# Interface mutations in a minibinder against an Anaerosporobacter YlbF/YmcA protein

The target was the control of competence regulator ComK, YlbF/YmcA, from Anaerosporobacter.

Target sequence: MSDIEFQMKNLVNSIKQSNEYNQYQRLYGEIGENEKLLTRLNEFRMRSFQIQLDQEENSIGICKSLREEFKDILMLPSVQEFLIAEQRVNTTLRDINHYIWDNIEMNVDFI

Starting binder sequence: SSPLVTAVVFILGNKMSLPDLQKVAKEWAKENGVSEDIVDLFIHKVYKIAKKYNMDPEEIEELAEELAEKLLAQ

Backbone model:
Amino acid sequence: MSDIEFQMKNLVNSIKQSNEYNQYQRLYGEIGENEKLLTRLNEFRMRSFQIQLDQEENSIGICKSLREEFKDILMLPSVQEFLIAEQRVNTTLRDINHYIWDNIEMNVDFI
Amino acid sequence: SSPLVTAVVFILGNKMSLPDLQKVAKEWAKENGVSEDIVDLFIHKVYKIAKKYNMDPEEIEELAEELAEKLLAQ
Repeated sequence: MSDIEFQMKNLVNSIKQSNEYNQYQRLYGEIGENEKLLTRLNEFRMRSFQIQLDQEENSIGICKSLREEFKDILMLPSVQEFLIAEQRVNTTLRDINHYIWDNIEMNVDFI
Repeated sequence: SSPLVTAVVFILGNKMSLPDLQKVAKEWAKENGVSEDIVDLFIHKVYKIAKKYNMDPEEIEELAEELAEKLLAQ
């Protein structure tokens, strides 16, 4: 095992031991016991992703309309906690990636 | 603006998750016949330039569009 592989495994283990990651996994599993709820939650997550990707000038208003449409599931504490945990894990992963990008020099003059 | 350029602007503004960016990058690479490695280097280049010059979202978009056009012209 290379030194880099060893350090990557340790980093992943640290992420997996975090409260946010364990809460994310636990809540997704609990939500998944109700297939109708899971399907509707995943529809909300996909449409939120697509709104961001399509990039309209009023994306905030479009997101608010989507949240009204899915208010029935978004009022559930388990869904609220899951989405918060998801955001926190996503932030951790993004921060790790940006740290690497900040500190590793790659020559890309050919682009 | 392509979905990739939009995603790059959003990740730099902390408005998109890394998994979402990775999904967009993979789909764009497939659609345009570009390797995922090259797309990853493109994203890294945009990030480094944007950070170096403290660029705002509109400047990042213009940079990313220009670089993506050059990449596809190859």

Nothing was measured in the laboratory; all structures and effects on binding were computed predictions.

## Step 1. Phe10 to Tyr

Phe10, in the binder's first helix, lay against target Gln52 and Gln55 and was mutated to Tyr. The variant was predicted to bind worse than the starting design, which was kept. It could not be placed reliably on the target, so any difficulty in accommodating the added hydroxyl remained conjecture.

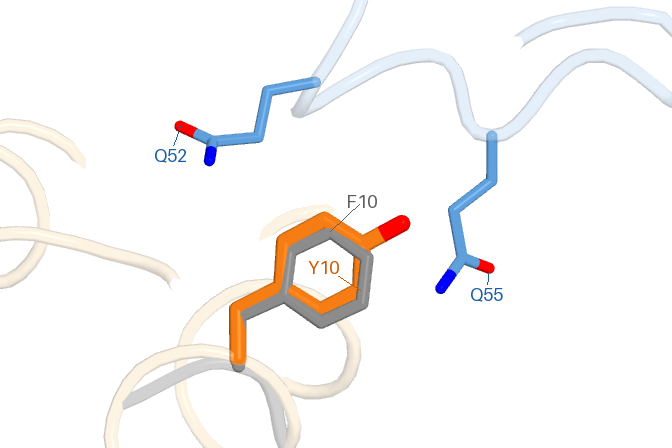
Binder Phe10 to Tyr beside target Gln52 and Gln55, with the old side chain gray, the new one orange and target residues blue. In every panel, a dashed line is a polar contact in that particular model; the text follows the consensus of the predictions, so the two can differ.

## Step 2. Leu18 to Asn

In the binder's second helix, Asn replaced Leu18, which had rested on target Leu93 and Asn97. Predicted binding was worse, and the mutation was dropped. No dependable model of the complex emerged, but a short polar amide would plausibly be a poor partner for the target's leucine.

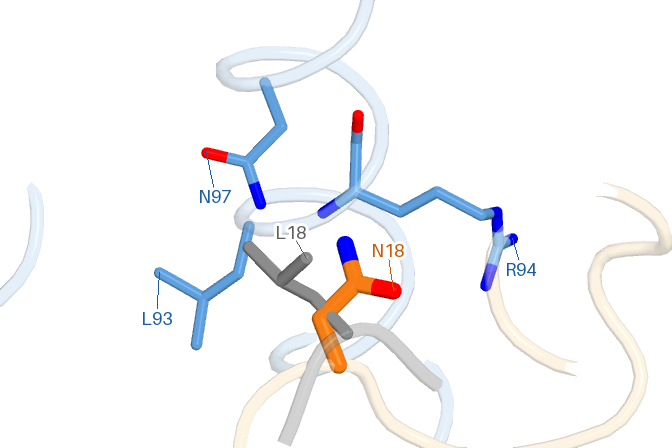
Binder Leu18 to Asn, with target Leu93, Arg94 and Asn97.

## Step 3. Tyr47 to Ser

Tyr47, in the binder's third helix, was mutated to Ser. The tyrosine had contacted target His98, Trp101 and Asp102 and hydrogen-bonded to the aspartate. This design was predicted to bind worse than the start. Its position on the target was uncertain, although serine was probably too short to replace either the ring's packing or its hydrogen bond.

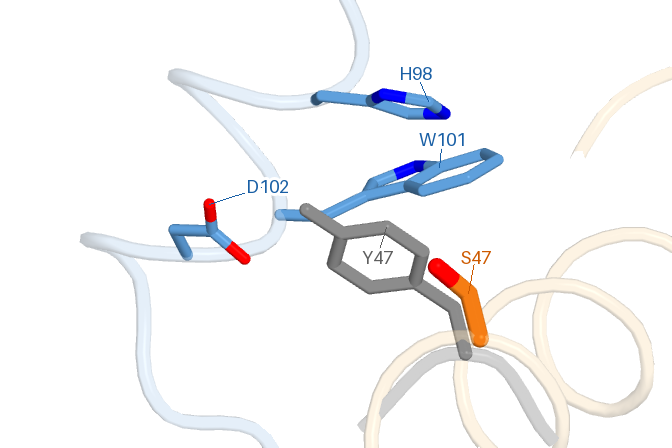
Binder Tyr47 to Ser, with target His98, Trp101 and Asp102.

## Step 4. Thr6 to Val

Binder Thr6, which met target Gln55 from the first helix, was changed to Val. The model predicted worse binding, and Thr6 stayed. Valine has a methyl where threonine has a hydroxyl and may have suited the polar glutamine less well, but the complex was too uncertain to show this.

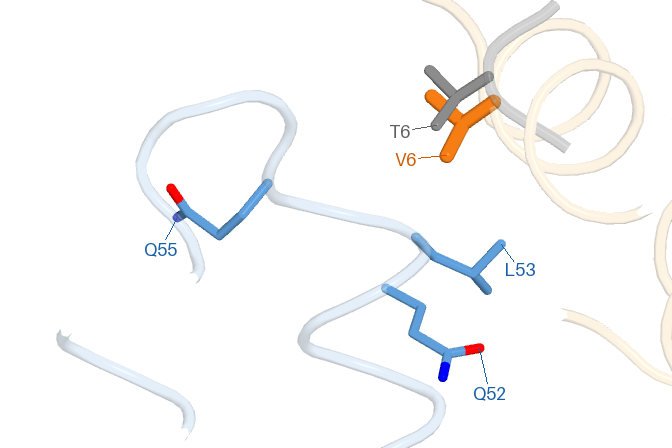
Binder Thr6 to Val, with target Gln52, Leu53 and Gln55.

## Step 5. Leu18 to Met

Binder Leu18, the neighbour of target Leu93 and Asn97, was mutated to Met. Compared with the start, the variant was predicted to bind worse, and its contacts could not be assigned with confidence. Since Asn had also fared worse, the site may have favored leucine's branched shape as well as its hydrophobicity.

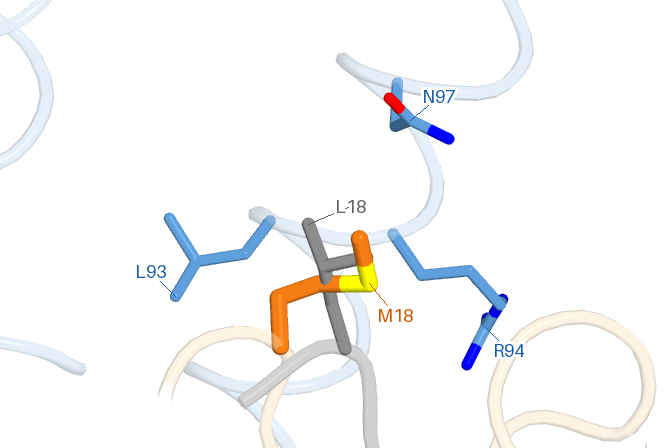
Binder Leu18 to Met, with target Leu93, Arg94 and Asn97.

## Step 6. Ile11 to Tyr

Tyr replaced Ile11, a residue of the binder's first helix that leaned on target Arg94. The variant was predicted to bind better and became the best design so far. Tyr11 kept that contact, extended to target His98 and Trp101, and hydrogen-bonded to target Asn97 and His98. The gain likely came from a ring that covered surface beyond isoleucine's reach and brought a hydroxyl to polar partners.

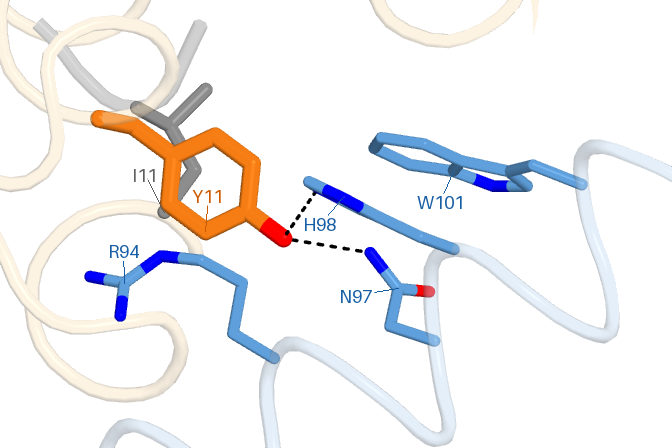
Binder Ile11 to Tyr, with target Arg94, Asn97, His98 and Trp101.

## Step 7. Phe10 to Asn

In the design carrying Tyr11, binder Phe10 lay against target Gln52 and was mutated to Asn. Predicted binding was far better, and Asn10 was carried forward with Tyr11. The amide hydrogen-bonded to the backbone of target Gln52. Binder Tyr11 also gained a backbone hydrogen bond with target Arg94, and binder Lys48 bonded to the backbone of target Asp102. A small polar group apparently suited this exposed backbone better than an aromatic ring, consistent with the result for Tyr in step 1.

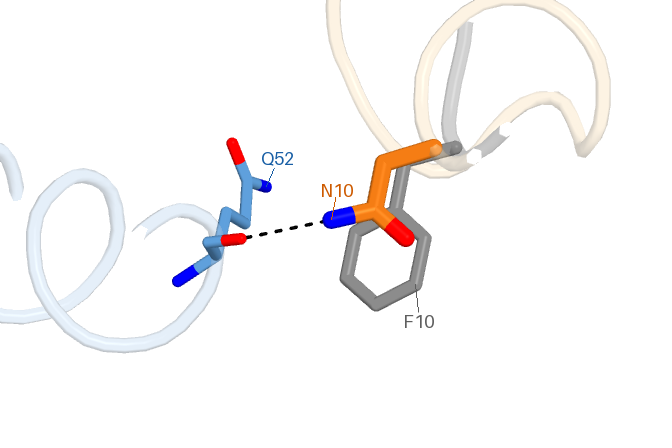
Binder Phe10 to Asn, with target Gln52.

## Step 8. Lys15 to Gln

Lys15, in the loop after the binder's first helix, shared a backbone hydrogen bond with target Gln52 and was changed to Gln. The variant was predicted to bind about as well as the best design so far and was not adopted. Gln15 only grazed target Gln52, suggesting that the original bond contributed little.

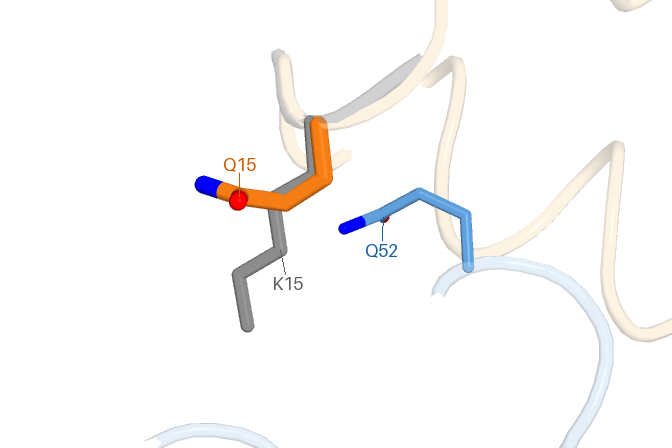
Binder Lys15 to Gln, with target Gln52.

## Step 9. Ser2 to Asp

Near the binder's amino terminus, Asp replaced Ser2, a loop residue in marginal contact with target Gln55. Predicted binding was essentially unchanged, so Ser2 remained. The aspartate made no persistent contact with the target, and its charge was probably accommodated by solvent.

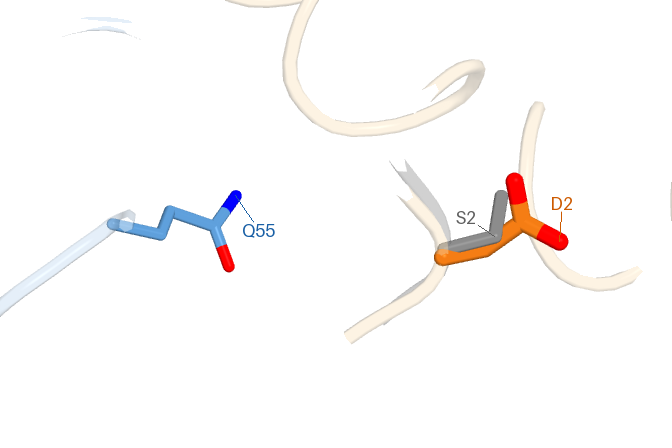
Binder Ser2 to Asp, with target Gln55.

## Step 10. Ala7 to Arg

Ala7, in the binder's first helix, just brushed target Leu53 and was mutated to Arg. The result was predicted to bind far worse than the best design so far. Arg7 settled against target Leu53, while binder Thr6 lost its own contact with that leucine. A long, charged side chain may have crowded a hydrophobic spot where alanine allowed the helix to approach closely.

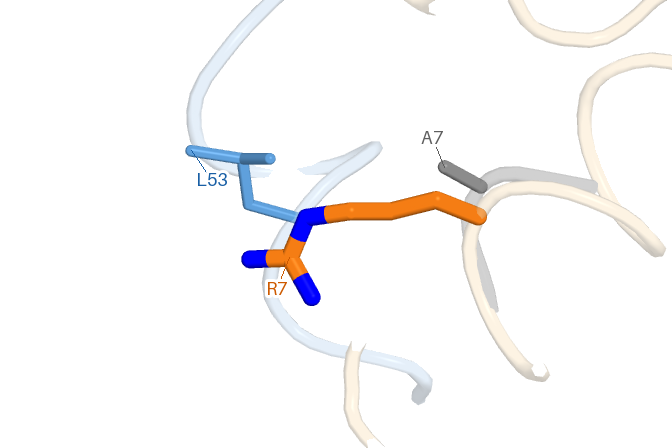
Binder Ala7 to Arg, with target Leu53.

## Step 11. Lys45 to Ala

Lys45, in the binder's third helix, was shortened to Ala. It had lain along target Val108 and Ile111 and hydrogen-bonded to the backbone of each. Far worse binding was predicted, and the lysine was retained.

Ala45 kept only the packing against target Val108. Binder Ile38 parted from target Phe110, and binder Leu41 from target Met106 and Val108. New contacts of binder Asn14 with target Arg94 and binder His44 with target Met106 did not compensate. The lysine probably held the target's carboxy-terminal loop against the hydrophobic side of this helix.

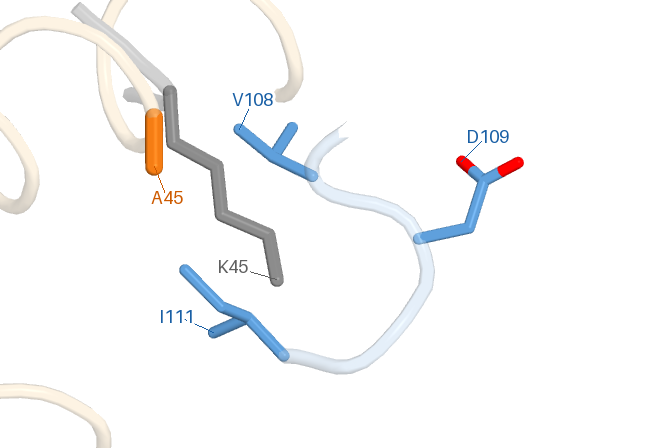
Binder Lys45 to Ala, with target Val108, Asp109 and Ile111.

## Step 12. Tyr47 to Asn

Binder Tyr47, which spanned target His98, Trp101 and Asp102 and hydrogen-bonded to the last of these, was mutated to Asn. Relative to the best design so far, the variant was predicted to bind far worse. Asn47 reached only target Trp101. Binder His44 and Lys48 lost their hydrogen bonds to that residue's backbone, and Lys48 also lost its bond to the backbone of target Asp102. Together with Ser in step 3, this suggested that small polar residues could not replace a ring that also steadied neighbouring contacts.

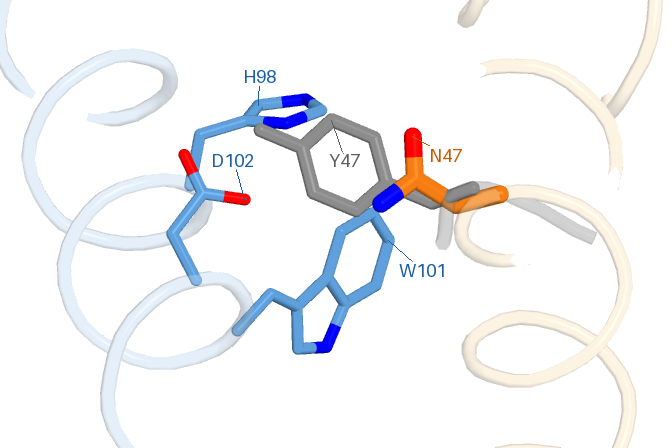
Binder Tyr47 to Asn, with target His98, Trp101 and Asp102.

## Step 13. Ser2 to Leu

Binder Ser2, at the fringe of the interface by target Gln55, was changed to Leu. This variant was predicted to bind worse and was set aside. Like Asp before it, Leu2 found no lasting partner on the target, and binder Lys48 lost its bond to the backbone of target Asp102. The local contacts did not explain why Leu and Asp fared differently.

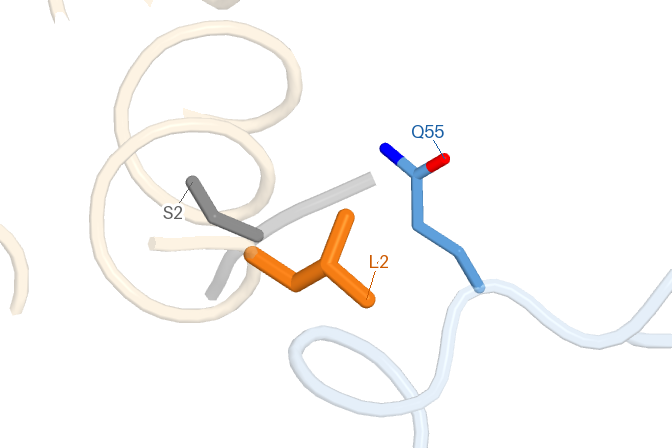
Binder Ser2 to Leu, with target Gln55.

## Step 14. Leu18 to Asn

The mutation of binder Leu18 to Asn was repeated with Asn10 and Tyr11 present and the leucine still seated on target Leu93 and Asn97. Predicted binding was far worse than for the best design so far. Asn18 lost target Leu93 and scarcely reached Asn97. The backbone hydrogen bonds linking binder Tyr11 to target Arg94 and binder Lys48 to target Asp102 disappeared, although binder Asn14 gained packing against that arginine. As in steps 2 and 5, leucine's hydrophobic fit appeared hard to replace.

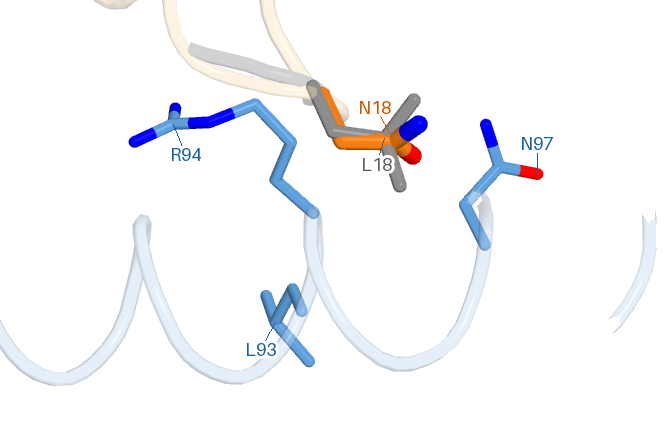
Binder Leu18 to Asn, with target Leu93, Arg94 and Asn97.

## Step 15. Asn14 to Gly

Gly replaced Asn14, a binder loop residue hydrogen-bonded to target Arg94. The model predicted similar binding, and Asn14 was kept. Gly14 made only a glancing contact with the arginine, and binder Tyr11 lost its backbone bond to it, while binder His44 gained contact with target Met106. The lost bonds were perhaps minor, or offset by the new packing.

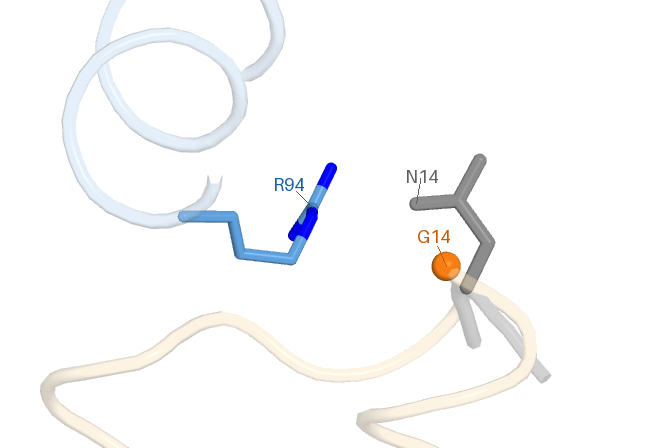
Binder Asn14 to Gly, with target Arg94.

## Step 16. His44 to Tyr

His44, in the binder's third helix, sat against target Trp101, hydrogen-bonded to its backbone, and was mutated to Tyr. The variant was predicted to bind better and became the best design so far.

Tyr44 contacted target Trp101, Met106 and Val108 and hydrogen-bonded to the backbone of target Ile104 and Met106. Elsewhere, binder Met16 gained contact with target Phe49, binder Leu41 left target Met106, and the backbone bonds gained by binder Tyr11 and Lys48 in step 7 were lost. The longer side chain likely outweighed these losses by engaging both the hydrophobic residues and the backbone of the target's loop.

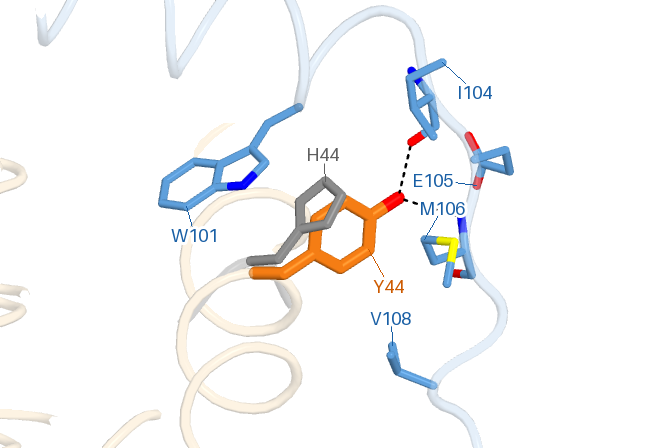
Binder His44 to Tyr, with target Trp101, Ile104, Glu105, Met106 and Val108.

## Final design and preferences of the target

The best design overall combined Phe10 to Asn, Ile11 to Tyr and His44 to Tyr. It was predicted to bind far better than the start, and its interface was modelled with confidence.

Final binder sequence: SSPLVTAVVNYLGNKMSLPDLQKVAKEWAKENGVSEDIVDLFIYKVYKIAKKYNMDPEEIEELAEELAEKLLAQ

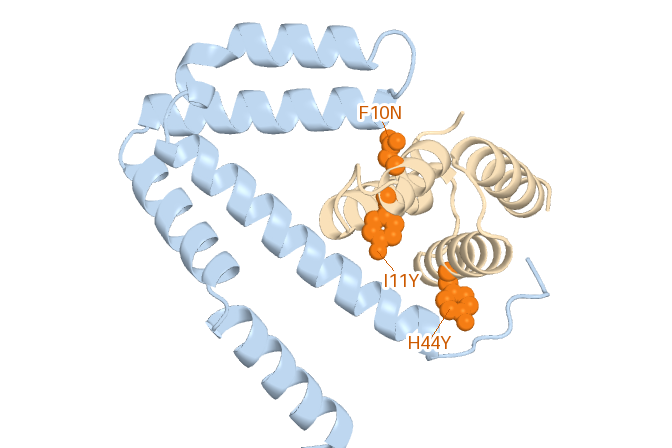
The final complex, with the target pale blue, the binder pale orange and the side chains that differ from the start as orange spheres.

The predictions favored tyrosines at binder positions 11, 44 and 47, where the rings gathered around target Trp101 and each residue also found a hydrogen-bonding partner. They also favored side chains able to bond to the target's backbone: a compact Asn at binder position 10 for target Gln52, and a long Lys at binder position 45 for target Val108 and Ile111. At binder position 18, Leu was preferred against target Leu93 and Asn97.

In the binder, the predictions disfavored an aromatic ring at position 10, Asn or Met at 18, Ala at 45 and small polar residues at 47, as well as Arg at 7, Val at 6 and Leu at 2. Asp at 2, Gly at 14 and Gln at 15 were tolerated without benefit. Where a binder side chain both packed against the target and hydrogen-bonded to it, as Lys45 and Tyr47 did, predicted binding favored keeping its full reach.